A tryptophan in a loop, with a proline two residues along and charged helical side chains nearby, is the centrepiece of this site on a DUF1488 family protein from Paraburkholderia. The binder is a 91-residue miniprotein. All structures and effects on binding here are computed, not measured.

Target sequence: MDSTFAADVSLSADGKLVLFFISAHNQSVQCSISREALEQHFWLPAGANDARTLKAFADGRQRITAAAERRMLKSSGAPIALNTAEFARQ

Starting binder: PSEEEKLFKEAKRLLRKIHDALEDGGTSSKAIFRLLSRARRVFKKAAKKLSKERFDLLIEDGEMLIRSHEDDGHEEYLKILRDILEEAKNQ

The predicted pose of the binder on its target:
């Protein structure tokens, strides 16, 4: 599924997180990735505006989604928050 | 650490230094060209010595870095980096 990110991707109210969903077996799981993780692992420039932040998310979406799916194996639908530590071994 | 691991880390560090230099408006062109020259040598070695999996990750990182800066007027530097990645892929 390749969709526009405006429909299912947004920024948190304080602008520190990108919010998105992953799906498995009719279940939608709420996920987030911190702006800091995007800066450190997905080449987002410091101080970047919202559009650039969402672009960095889109460019890294395959890796980000894989990380969220790995975390989903440990939870039963609880929200998944990805931070810098999640990507440190790559 | 193995020679492969050292090389992978060196390539990643150079990409980070290039990223930071492009972000910082005070870095001289001479310094940026030096980083690019080092990156060219390191990426050629990486193409020969890294596993395909690690090499593909490096290339993906370089391409993401280019895209993150493509609208910031760094066309000359980004063209050189793109050439470096293509040269490495054709080793």
């Amino acid at each position: 599924m390749d969709s526009t990110f405006a429909a299912d991707v947004s920024l948190s109210a304080d602008g520190k997180l990108v919010l998105f969903f992953i799906s498995a077996h009719n279940q939608s799981v709420q996920c987030s990735i911190s702006r800091e993780a995007l800066e450190q692992h997905f080449w987002l420039p410091a101080g970047a505006n919202d559009a650039r932040t969402l672009k960095a998310f889109a460019d890294g979406r395959q890796r980000i989604t894989a990380a969220a799916e790995r975390r989903m194996l440990k939870s039963s639908g609880a929200p998944i928050a990805l931070n810098t530590a999640e990507f440190a071994r790559q | 650490p193995s020679e492969e691991e050292k090389l992978f880390k060196e390539a990643k560090r150079l990409l980070r230094k290039i990223h930071d230099a492009l972000e910082d408006g005070g870095t001289s062109s001479k310094a940026i060209f030096r980083l690019l020259s080092r990156a060219r040598r390191v990426f050629k070695k990486a193409a020969k010595k890294l596993s395909k999996e690690r090499f593909d990750l490096l290339i993906e990182d370089g391409e993401m870095l280019i895209r993150s800066h493509e609208d910031d007027g760094h066309e000359e530097y980004l063209k050189i980096l793109r050439d470096i990645l293509e040269e490495a892929k054709n080793q």

Binder helices 1 and 3 surround target W43, while the binder's E60, D61, E70 and D72 form salt bridges to target R63, K55 and R52. Each mutant is made from the current lead, initially the starting design, and every substitution is in the binder.

D to A at position 61 is predicted to bind more weakly than the current lead. From helix 3, the aspartate packs against and hydrogen-bonds to target W43 and pairs with target R63. Alanine lacks the carboxylate, and the mutant cannot be placed reliably on the target.

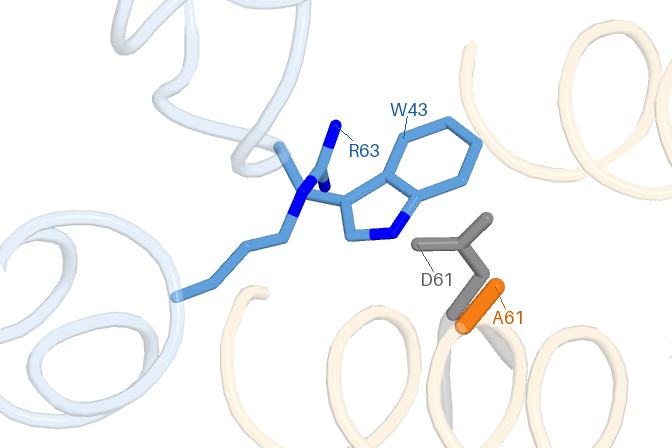
D to A at position 61, with the old side chain gray, the new one orange, and target W43 and R63 blue. Each close-up shows one of several predicted models, with close polar atoms joined by dashes; the text goes by what most predictions agree on, which may be fewer bonds.

With T to E at position 27, modelled binding is about as strong as before. Neither side chain makes a lasting target contact from this loop, and threonine stays.

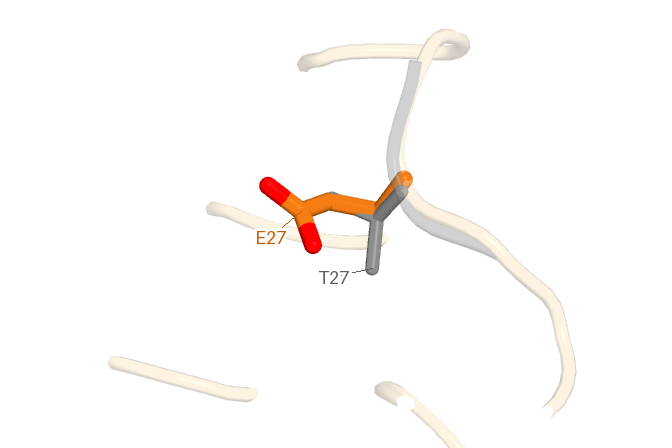
T to E at position 27, with no target residue near enough to draw.

H to L at position 19 brings a predicted loss in affinity. The histidine, on helix 1, lies against target W43 and P45, whereas the mutant has no well-defined binding mode. Leucine's branched aliphatic shape may suit that surface poorly.

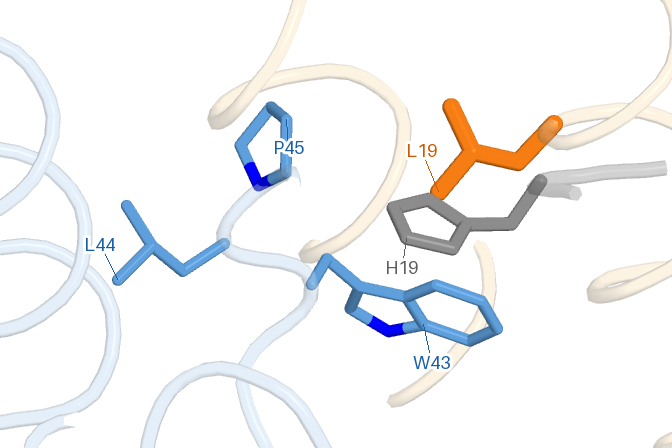
H to L at position 19, beside target W43, L44 and P45.

M to L at position 64 is predicted to bind tighter and becomes the current lead. The helix 3 methionine touches target F42 and W43; leucine rests against target D59, and binder D61 loses its packing with W43. These contacts hardly explain the gain, though a less flexible hydrophobic side chain may cost less to order.

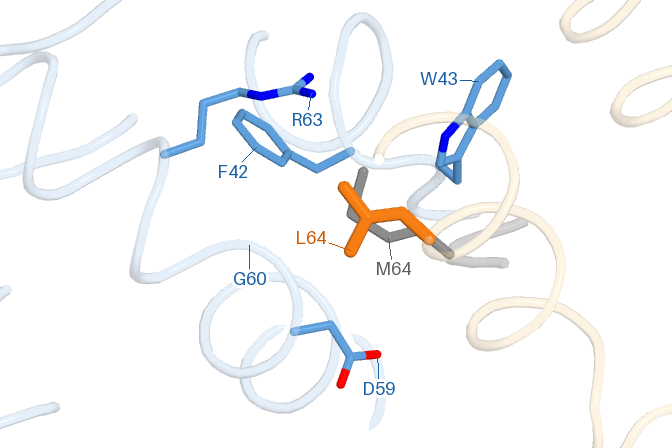
M to L at position 64, among target F42, W43, D59, G60 and R63.

With H to F at position 19, computed binding roughly matches the current lead, so histidine stays. The phenyl ring covers target P45 as well as W43, but binder R67 lets go of target D59 and binder S68 loses its hydrogen bond to W43. The changes may cancel.

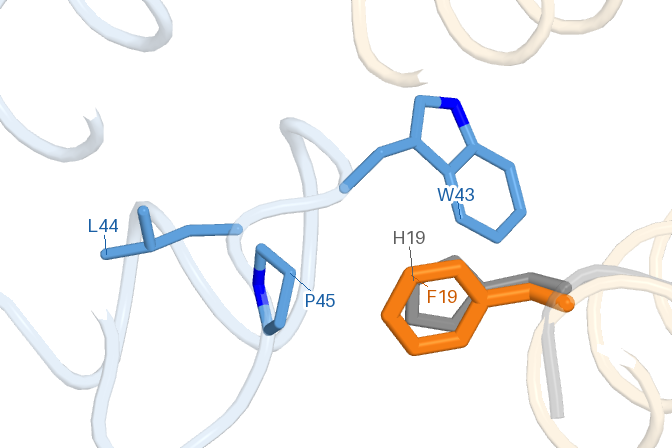
H to F at position 19, beside target W43, L44 and P45.

E to R at position 60 costs predicted affinity. A salt bridge from helix 3 to target R63 gives way to two neighbouring positive charges, and binder D61 loses its own bridge to R63. Repulsion probably outweighs the contacts that binder D61 and L64 gain with target W43.

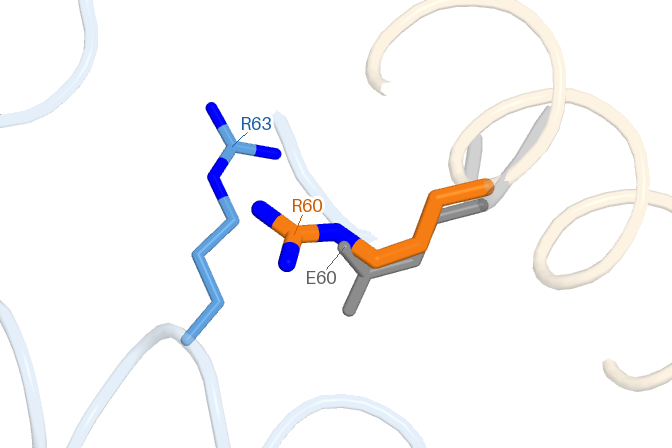
E to R at position 60, next to target R63.

S to A at position 68 binds tighter in the prediction and is carried forward. This helix 3 serine packs against target W43 and hydrogen-bonds to its backbone; alanine retains only the main-chain bond to target R52. Perhaps the hydroxyl's hydrogen bond does not repay the cost of taking it out of water.

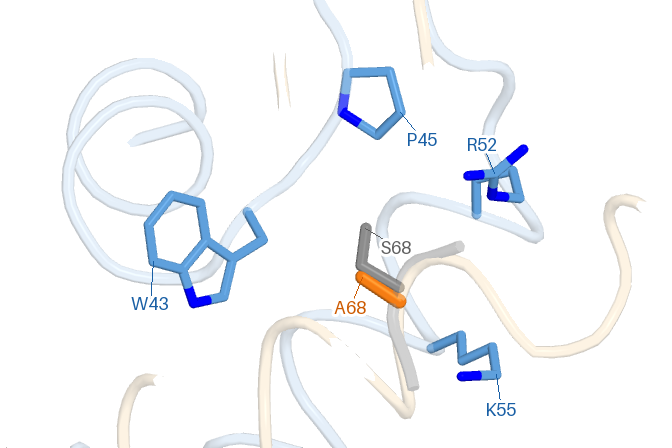
S to A at position 68, with target W43, P45, R52 and K55.

With L to F at position 57, modelled binding is stronger, and this mutant becomes the current lead. Leucine reaches target Q90 from helix 3, while phenylalanine lies against target R63 and adds a backbone hydrogen bond with it. An aromatic face is a good partner for arginine, which plausibly accounts for the gain.

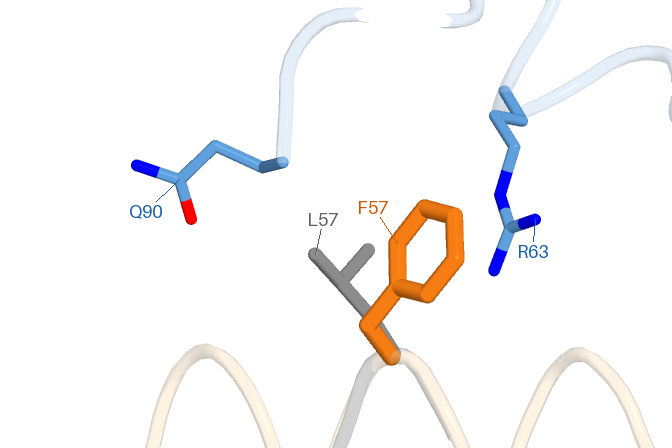
L to F at position 57, with target R63 and Q90.

E to D at position 60 leaves predicted affinity essentially unchanged, and glutamate stays. The shorter acid still pairs with target R63, suggesting that charge matters more here than reach.

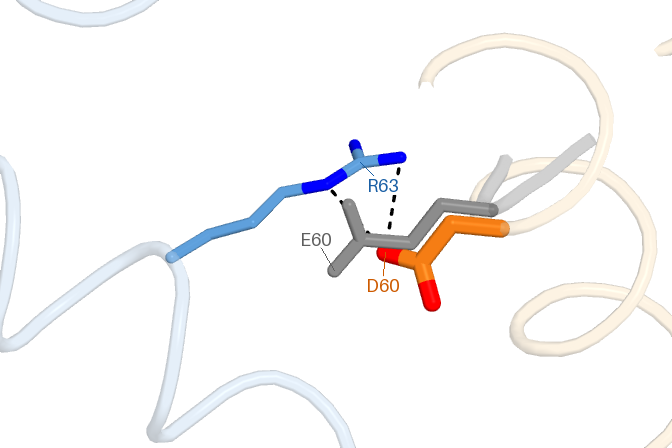
E to D at position 60, next to target R63.

H to K at position 19 is expected to bind about the same and is not kept. Lysine preserves the packing against target W43 and hydrogen-bonds to the backbone of target L44. Binder L64 shifts from target F42 to W43, and binder H69 meets target P45, with no apparent net benefit.

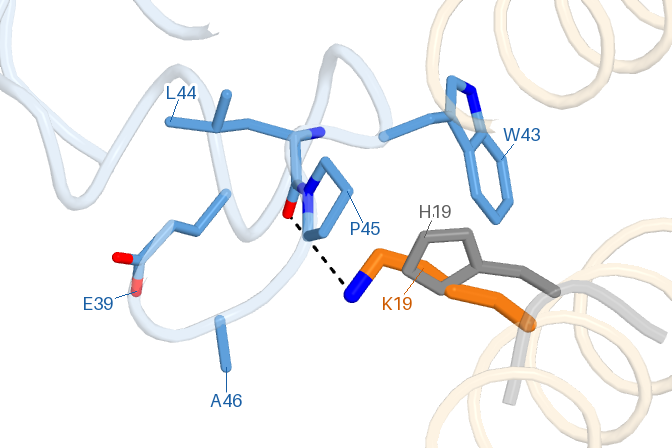
H to K at position 19, with target E39, W43, L44, P45 and A46.

With H to F at position 19, now alongside binder F57 and A68, computed binding again stays level. Phenylalanine adds target P45 to the W43 contact, but either flat ring seems to serve, and histidine remains.

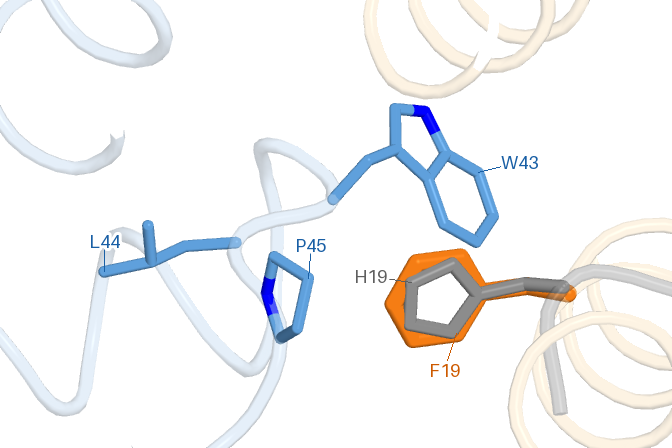
H to F at position 19, near target W43, L44 and P45.

L to K at position 64 brings a large predicted loss in affinity. Lysine still touches target D59, without forming a salt bridge, and gives up the leucine's present contact with target F42. Target R63 loses its hydrogen bond with binder F57 and its bridge to binder E60, and binder F8 leaves target Q90. New hydrogen bonds from binder K12 to Q90 and binder D61 to target W43 do not compensate. A charge is probably costly in this partly hydrophobic spot.

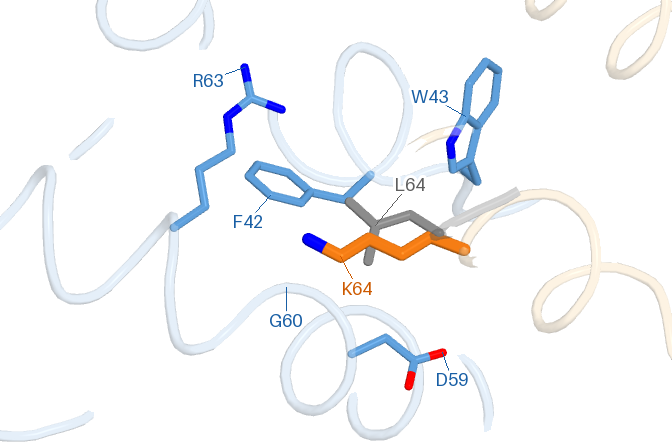
L to K at position 64, among target F42, W43, D59, G60 and R63.

F to Q at position 57 is predicted to bind more weakly. Glutamine only grazes target R63 and Q90, losing both the packing and the backbone hydrogen bond with the arginine. That supports a role for the ring.

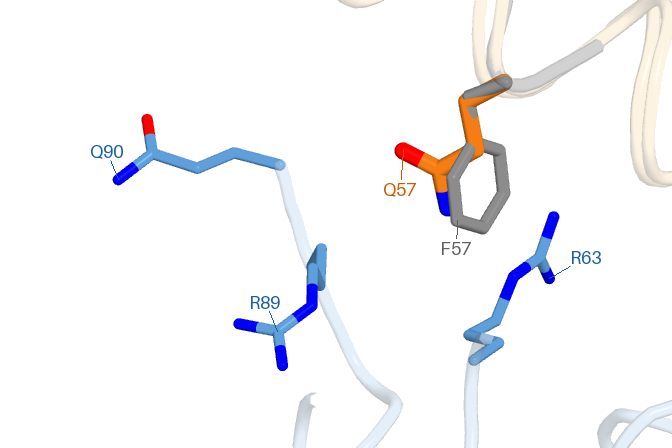
F to Q at position 57, with target R63, R89 and Q90.

With E to V at position 23, modelled binding is stronger, and the substitution is kept. Both side chains reach target P45 from helix 1, but with valine present, binder H19 also settles against the proline, while binder L64 loses target F42. A small nonpolar group likely suits the proline ring better than a carboxylate does.

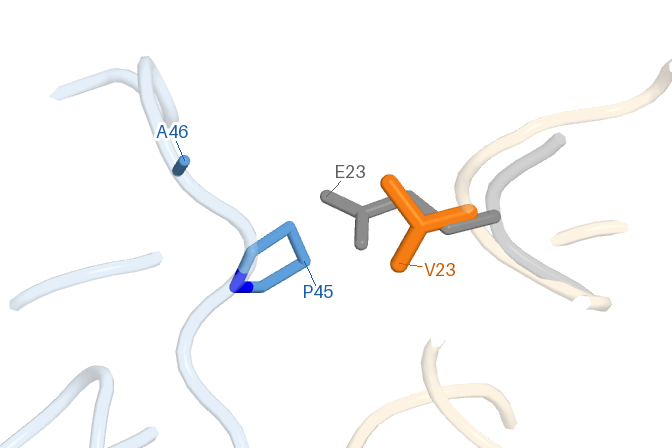
E to V at position 23, beside target P45 and A46.

H to Q at position 19 makes no appreciable change in predicted affinity, so histidine stays. Glutamine packs against target W43 and hydrogen-bonds to its backbone, perhaps offsetting the loss of contact with target P45 at both binder positions 19 and 23.

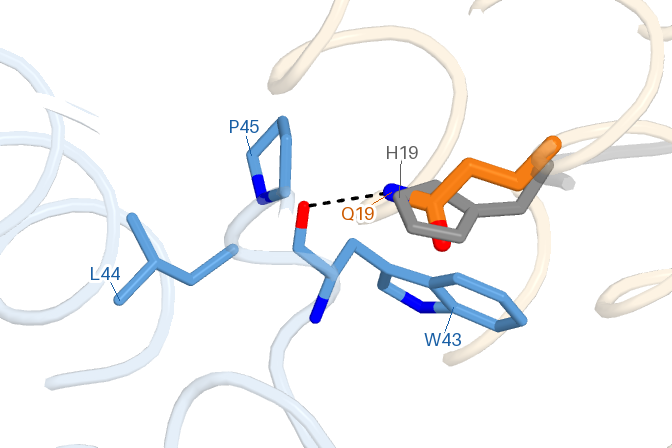
H to Q at position 19, beside target W43, L44 and P45.

D to G at position 61 is predicted to bind far more weakly. The backbone hydrogen bond to target W43 survives, but the packing against it and the salt bridge to target R63 vanish, as does binder F57's hydrogen bond with R63. Glycine may also loosen helix 3.

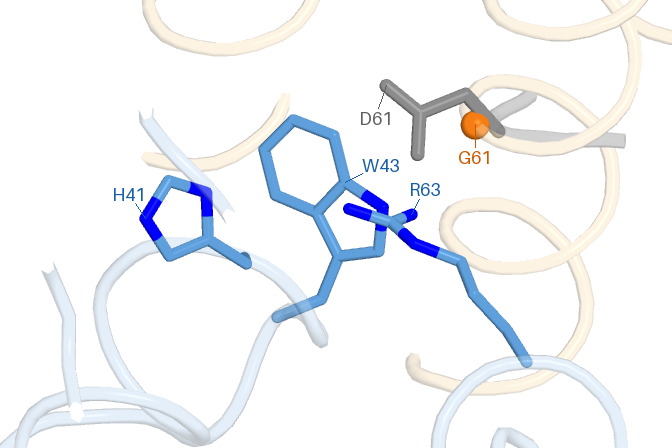
D to G at position 61, with target H41, W43 and R63.

The best design overall therefore carries V23, F57, L64 and A68. It is predicted to bind far better than the start, through a confidently modelled interface.

Final binder: PSEEEKLFKEAKRLLRKIHDALVDGGTSSKAIFRLLSRARRVFKKAAKKLSKERFDFLIEDGELLIRAHEDDGHEEYLKILRDILEEAKNQ

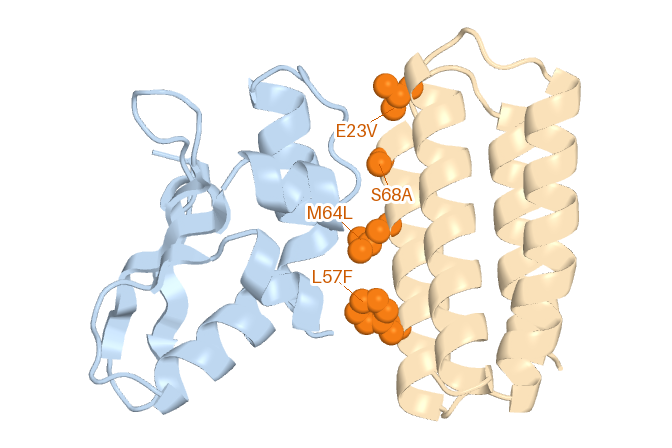
The final complex, with the target pale blue, the binder pale orange, and side chains that differ from the start as orange spheres.

The predictions favor a binder that encloses target W43 and P45 in largely nonpolar surface and meets the surrounding basic residues with acids. Target R63 is best served by an aromatic ring at binder position 57, either acid at 60, and aspartate at 61, which also engages W43. Leucine is preferred at 64, alanine at 68 and valine at 23, while position 19 accepts histidine, phenylalanine, lysine or glutamine, all of which lie against W43. Binder L15, R16 and L65 complete the enclosure, and binder R67, E70 and D72 meet target D59, K55 and R52, although none of these positions is varied here. The changes to avoid, on these predictions, are a positive charge at 60 or 64, leucine at 19, losing the ring at 57, and trimming away the aspartate at 61.